The target was the probable transcription termination protein NusA from Candidatus Altarchaeales.

Target sequence: MSTIKWGADEIKNMTLFEILTGVSAMDCVSIDDAVGFLVDEKDMGMAIGKNGESINKVRDKLGKQVFLMQHSQDMQKFIMYALHPAYVRSVRISDTTKGKIASADISKEDYRKAVGESNKKIAIAKLFARRMFDIADIIIKADMSGMPHQRRDVSFRPDNVKRDDSFRKERSFDRRDRKDRDDRKFNR

Starting binder: NKTLQRILWDKRRELIKRMKRKLKKVYEETEGKSEEEQERRVNEEFAEISKMINEFNAEMDKLAQ

A model of the two together, with the target as the first chain:
């Protein structure tokens, strides 16, 4: 178990972050060409800025991918927030011989939103989860059906659904436009 | 012991405050300068800060063990 340390790069990044957003980050991590900032919940809005103006200034100044991670003392909430805008149905923490593992259940359509471009978002989230909660890994379980509707559904579908994805029957059932708010349209 | 953890946390927080103040001053002094001049000044400060941070981290590791 190692002590959290900050190098000169992290201090530089946190200084620029504060100058550009007015927010003091709680922690900073970086990998390759991506940087993550851990921010108190109350400061998230200021860090993002109107229409993202503040965080975009940080991105422009650093010339890197930048991810804001909302701090939470609740492991499950932290992970759900870290994967925004992906919709996370649930997060389960399991103890294993190699430490805690978090499993996040999301729809297949939201997989790319969860991991971010080149998987950098999920990599940053894993680093913060390890530093805050000693979580060894975050596993994304992408639901192959993806339809919110069946959601609960069949929710009791045995886990072996991995091989029983025959639910695709939703084919075209309704091509009829849907004005009904149904949502389908919101799922995007 | 939680007293030790709090002491380590406070020392880290004080170091961070000093470092942020140093770098913030450099960025403020170079605001409006060419990107080339700003980068040069930041790199000069970076070398000094990196050494000080490494020494501080080494001391913290000794205290924690």
């Amino acid at each position: 178990m190692s002590t959290i340390k900050w190098g000169a790069d992290e201090i530089k990044n946190m200084t620029l972050f504060e100058i550009l957003t007015g927010v003091s980050a709680m922690d900073c991590v970086s990998i390759d060409d991506a940087v993550g900032f851990l921010v108190d919940e109350k400061d998230m809005g200021m860090a993002i800025g109107k229409n993202g103006e503040s965080i975009n200034k940080v991105r422009d100044k650093l010339g890197k991918q930048v991810f804001l991670m909302q701090h939470s003392q609740d492991m499950q909430k932290f992970i759900m927030y870290a994967l925004h805008p992906a919709y996370v149905r649930s997060v389960r923490i399991s103890d294993t011989t190699k430490g805690k593992i978090a499993s996040a259940d999301i729809s297949k359509e939201d997989y790319r939103k969860a991991v971010g471009e080149s998987n950098k978002k999920i990599a940053i989230a894993k680093l913060f989860a390890r530093r805050m909660f000693d979580i060894a890994d975050i596993i994304i379980k992408a639901d192959m059906s993806g339809m919110p509707h069946q959601r609960r559904d069949v929710s009791f579908r045995p886990d072996n659904v991995k091989r029983d994805d025959s639910f695709r029957k939703e084919r075209s059932f309704d091509r009829r436009d849907r004005k009904d708010r149904d949502d389908r349209k919101f799922n995007r | 012991n939680k007293t030790l953890q709090r002491i380590l946390w406070d020392k880290r927080r004080e170091l961070i405050k000093r470092m942020k103040r140093k770098l913030k001053k450099v960025y403020e002094e170079t605001e409006g300068k060419s990107e080339e001049e700003q980068e040069r000044r930041v790199n000069e400060e970076f070398a000094e800060i990196s050494k000080m941070i490494n020494e501080f981290n080494a001391e913290m590791d000794k205290l924690a063990q």

Structures and binding changes alike came from computed predictions of each variant's interface, not from measurements.

The L23H mutant underperformed the starting design in silico. Leu23, on the binder's first helix, had rested against the target's Ile11, Lys12 and Thr15. The mutant could not be placed reliably, so its contacts were unknown, but a polar ring was plausibly a poor replacement for an aliphatic side chain beside Ile11.

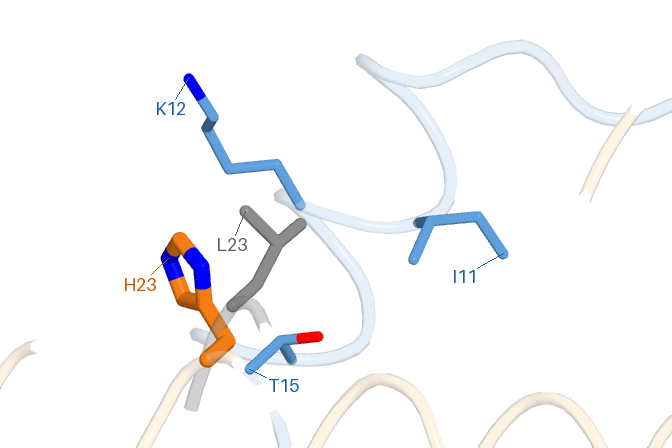
L23H, with the old side chain in gray, the new one in orange and target residues Ile11, Lys12 and Thr15 in blue. Throughout, dashed lines are the polar contacts of just the one model drawn; some don't hold up in repeat predictions, and the text doesn't count them.

K20G, also on the first helix, performed in silico on a par with the start, which remained the current lead. The binder's Lys20 had formed a salt bridge with the target's Glu18, whereas glycine only grazed target Thr15 and Ile19. With other contacts both gained and lost, the salt bridge appeared to offer little net benefit.

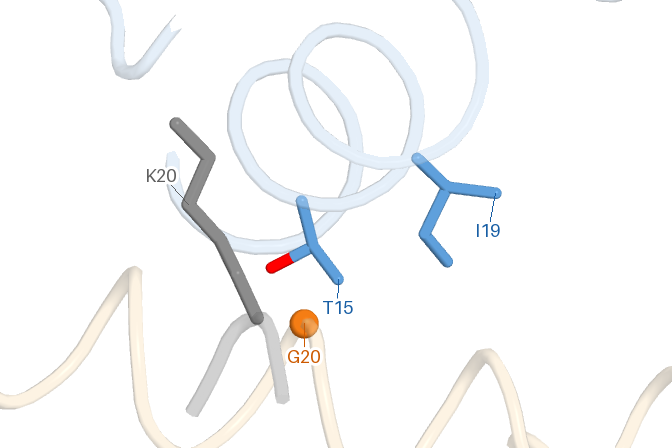
K20G near target Thr15 and Ile19, with the old binder laid onto the new pose.

With Y27M, the binder underperformed in silico. Tyr27 had reached from the first helix across the target's Lys12, Thr15, Leu16 and Ile19. No dependable pose emerged for the mutant; a thin, flexible methionine may have covered this helical surface less well than the broad ring.

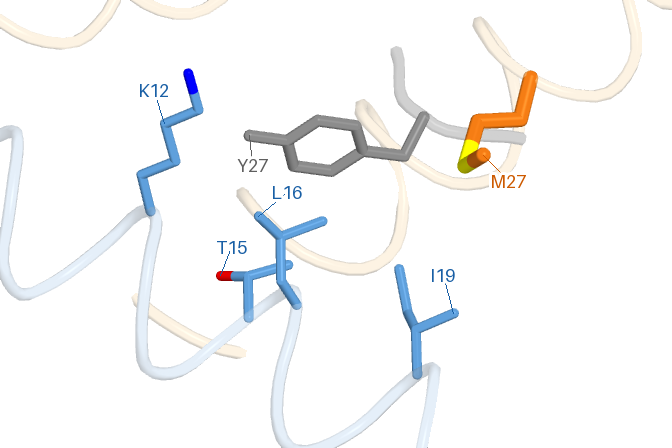
Y27M beside target Lys12, Thr15, Leu16 and Ile19.

F46L outperformed the start by a wide margin in silico and became the current lead. On the binder's second helix, Phe46 had contacted the target's Ala8, Asp9 and Lys12, and leucine kept Ala8 and Lys12. Binder Ile49 now met Ala8 too, while binder Arg12 reached target Trp6, despite coming close to the like-charged target Arg131. The smaller hydrophobic side chain probably let the helices settle better against the target.

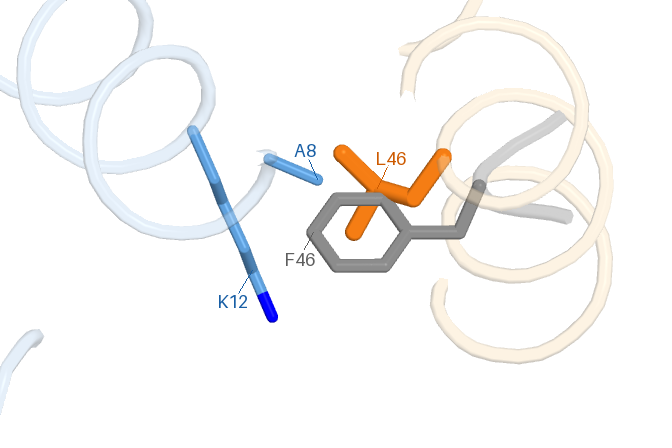
F46L against target Ala8 and Lys12, with the old binder superimposed on the new pose.

The double mutant R13W/Y27T heavily underperformed the current lead in silico. The binder's Arg13 had made no consistent target contact, while its Tyr27 had covered target Thr15, Leu16 and Ile19. The mutant's placement was uncertain. Losing the tyrosine ring was a likely cause, given Y27M, but the substitutions were not tested separately.

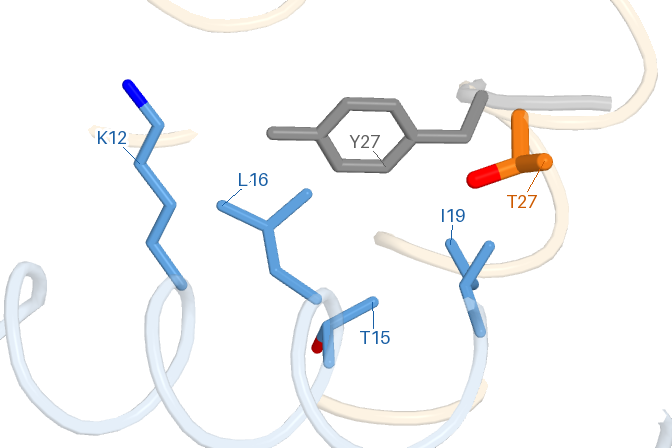
Y27T near target Lys12, Thr15, Leu16 and Ile19, with the mutant laid onto the earlier design's pose.

L23E underperformed severely in silico. In place of the leucine that lay against the target's Ile11, Lys12 and Thr15, it put a carboxylate, and no trustworthy pose resulted. Together with L23H, this suggested that the site needed a nonpolar side chain, even with the target's positive Lys12 nearby.

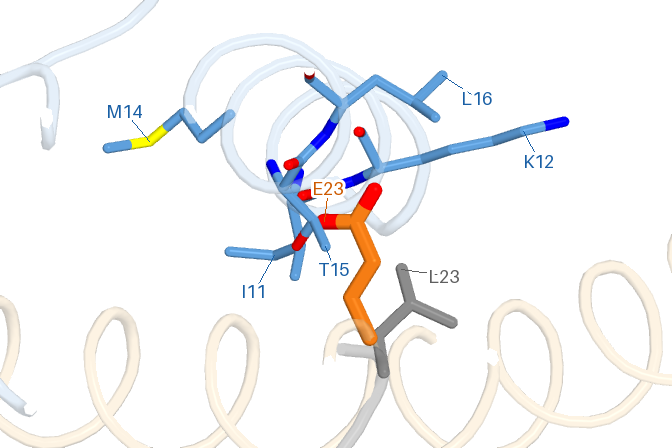
L23E overlaid on the earlier design's pose, among target Ile11, Lys12, Met14, Thr15 and Leu16.

Combining R12W and R13Y on the first helix left predicted performance about level, and neither was kept. The binder's Arg12 had touched target Trp6 and Arg131 and formed a salt bridge with target Asp27. Tryptophan retained only Trp6, and binder Tyr13, like the arginine before it, found no regular partner. The pose shifted and binder Gln38 gained a hydrogen bond to target Lys61, so the new arrangement may have offset the lost salt bridge.

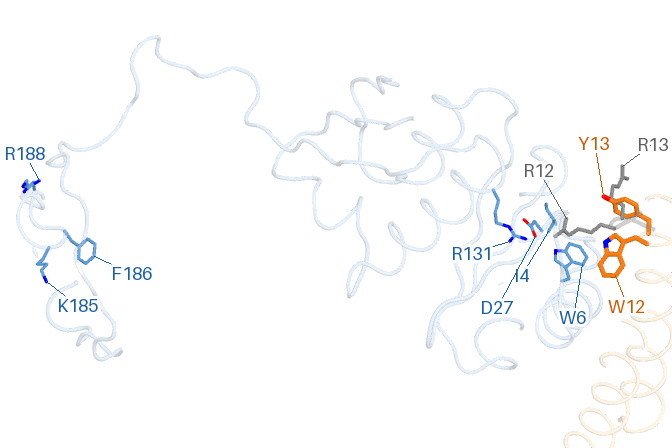
R12W and R13Y with target residues including Ile4, Trp6, Asp27 and Arg131.

The R6E/S50Q mutant outperformed the current lead in silico, and both substitutions were carried forward. Binder position 6 had no lasting target contact before or after. On the second helix, Ser50 had only brushed the target's Ala8, whereas the longer glutamine lay against it and hydrogen-bonded to its backbone. Binder Gln5 also bonded to the backbone of target Arg131, and binder Trp9 met target Asp27 and Leu38, while the bridge from Lys20 to target Glu18 disappeared. Gln50 offered the more visible explanation, but neither substitution could be credited alone.

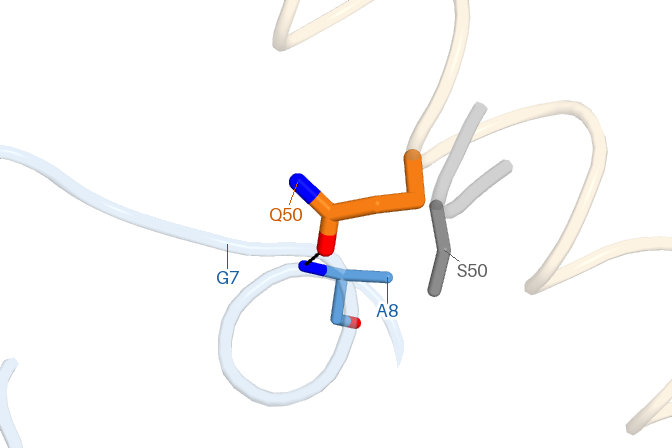
S50Q next to target Gly7 and Ala8.

R12K underperformed this new lead in silico. Lysine preserved the charge and the contact with target Trp6, but not the salt bridge to target Asp27, and the recently gained contacts of binder Gln5 and Trp9 were lost. Positive charge alone seemed insufficient; arginine's longer reach and forked head probably suited Asp27 better.

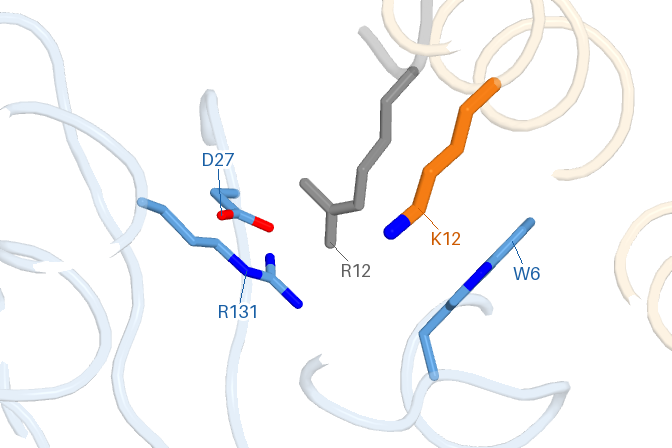
R12K with target Trp6, Asp27 and Arg131.

Pairing R12N with Y27V gave a mutant that underperformed greatly in silico. Asparagine exchanged the arginine's contacts with target Trp6, Asp27 and Arg131 for a hydrogen bond to the backbone of target Ile4. Valine just skimmed target Ile19, where tyrosine had also covered Thr15 and Leu16. Both side chains were shorter, and either loss of reach could have contributed.

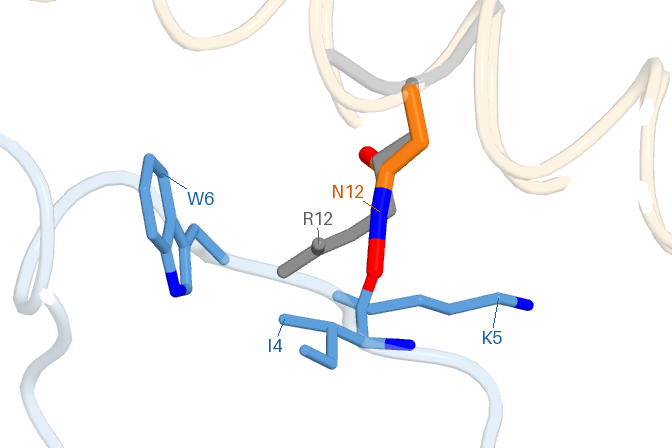
R12N near target Ile4, Lys5 and Trp6, with the old binder laid onto the new pose.

The single substitution R12H underperformed in silico. Histidine sat against the target's Ile4 and Trp6 but did not bridge to Asp27, and binder Arg13 lost a contact with target Met26. As with lysine, staying on Trp6 apparently did not make up for the other interactions of arginine.

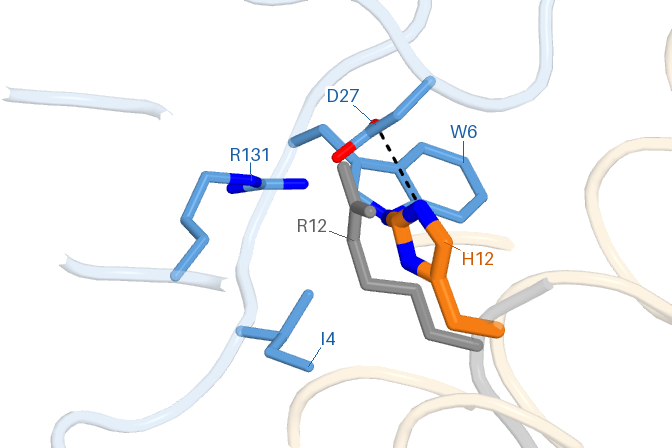
R12H among target Ile4, Trp6, Asp27 and Arg131.

In silico, K24S underperformed the current lead. Lys24, on the binder's first helix, had by now paired with the target's Glu18, while the short serine scarcely reached target Thr15. Binder Lys20 took over Glu18, but binder Arg12 lost its bridge to target Asp27, so the cost may have been partly indirect.

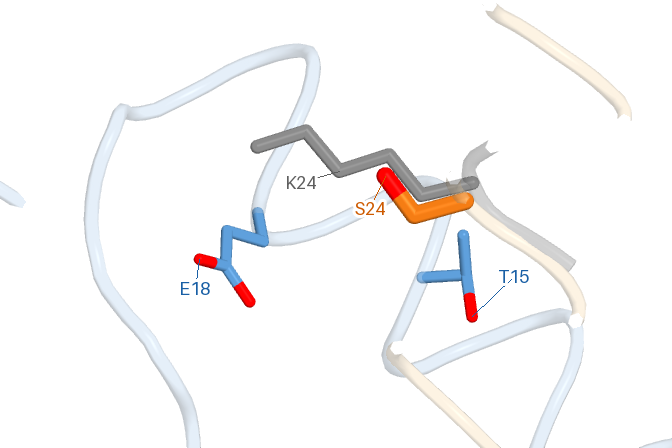
K24S beside target Thr15 and Glu18.

N57R, on the second helix, underperformed in silico. Asn57 had lightly touched the target's Lys5 and Trp6, and arginine made a hydrogen bond to the Trp6 backbone. However, binder Trp9 came away from target Asp27 and Arg131, and binder Arg12 no longer leaned on Arg131. Those losses, or the added positive charge near Lys5, may have outweighed the new bond.

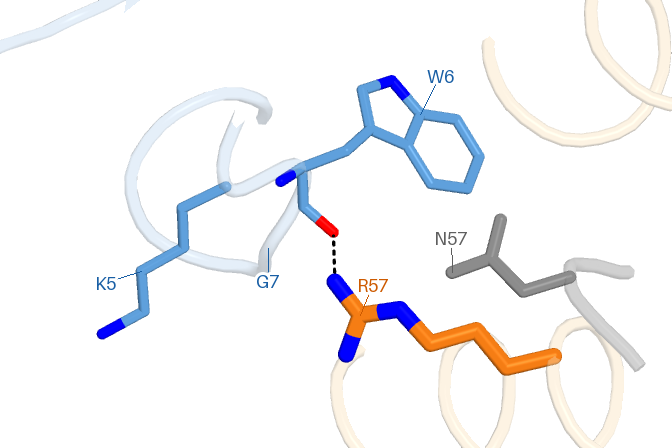
N57R alongside target Lys5, Trp6 and Gly7.

The K20Y mutant underperformed by a large margin in silico. In the current lead, Lys20 lay against target Met14 and hydrogen-bonded to target Ser24 and the Ala25 backbone. Tyrosine instead contacted target Thr15 and Glu18, hydrogen-bonding to the latter, and binder Arg12 lost its bridge to target Asp27. Since glycine had been tolerated here in the starting design, the bulky, rigid ring seemed a likelier cause than the absence of lysine.

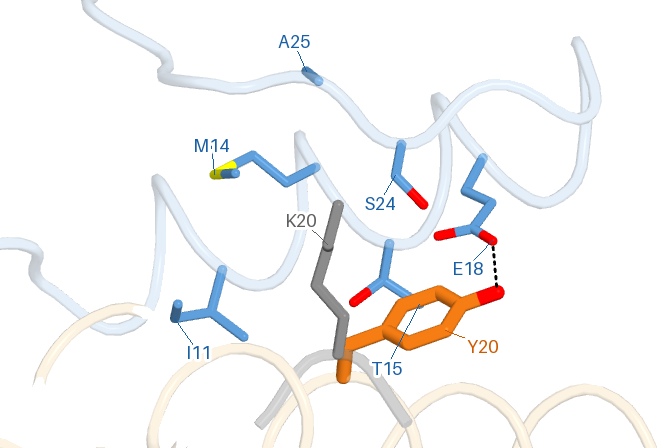
K20Y with target Met14, Thr15, Glu18, Ser24 and Ala25.

Together, R12V and L46F strongly underperformed the current lead in silico. Valine kept target Trp6 but lost the arginine's contacts with target Asp27 and Arg131. The restored phenylalanine touched target Ala8 and Lys12 just as leucine had, so its contacts explained little. Earlier results at both positions suggested that each substitution could have contributed.

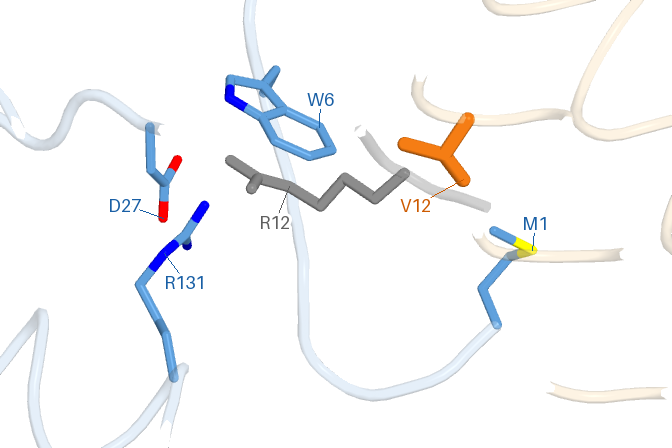
R12V with target Met1, Trp6, Asp27 and Arg131.

K20L outperformed the current lead in silico and replaced it. Leucine gave up the lysine's hydrogen bonds but nestled among the target's Met14, Thr15, Glu18 and Ser24. The pose shifted: binder Trp9 moved from target Asp27 and Leu38 to Met1, Met26 and His71, and binder Gln5 lost its bond to target Arg131. A medium-sized aliphatic side chain plausibly filled a space that glycine left empty and tyrosine fitted poorly.

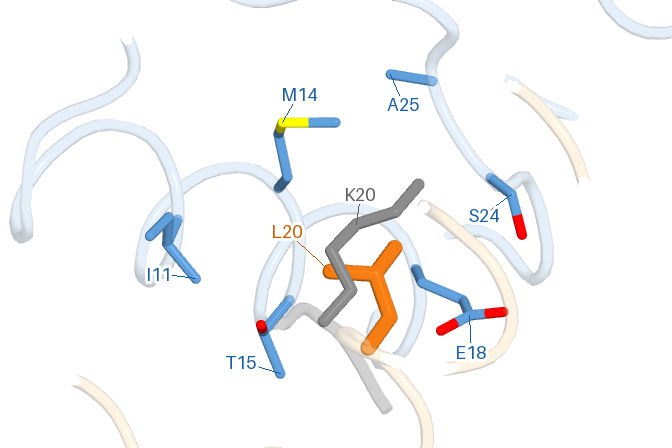
K20L among target Met14, Thr15, Glu18, Ser24 and Ala25.

The best design overall carried R6E, K20L, F46L and S50Q. It far outperformed the start in silico, and its interface was predicted with confidence.

Final binder: NKTLQEILWDKRRELIKRMLRKLKKVYEETEGKSEEEQERRVNEELAEIQKMINEFNAEMDKLAQ

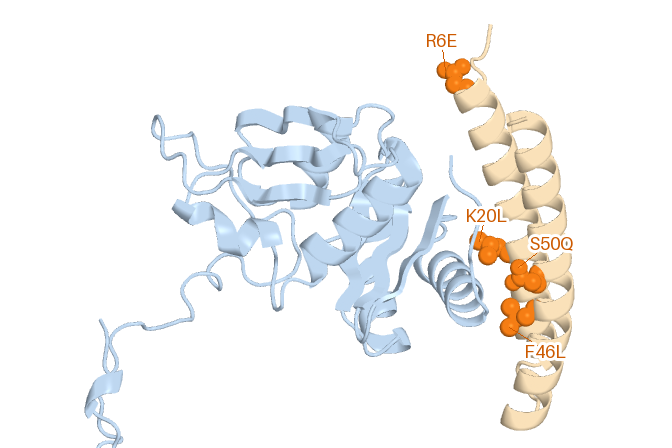
The final complex, with the target in pale blue, the binder in pale orange and side chains that differ from the start as orange spheres.

The predictions favored aliphatic side chains against the target helix running from Ala8 to Ile19, with leucine the best residue tried at binder positions 20, 23 and 46. Beside these they preferred the broad ring of Tyr27, and lysine over serine at position 24. Binder Arg12 supplied a salt bridge to target Asp27, and only tryptophan, tested alongside R13Y, kept pace with it. Binder Glu6 and Gln50 helped as a pair, though neither had a steady contact in the final model. The binder's Trp9, Ile16, Met19, Ile49 and Ile53 covered a largely nonpolar target surface including Ile4, Trp6, Ile11 and Met26, but were never varied. The predictions disfavored polar or charged residues at binder position 23, aromatic rings at 20 and 46, smaller replacements at 12 and 27, and arginine at 57.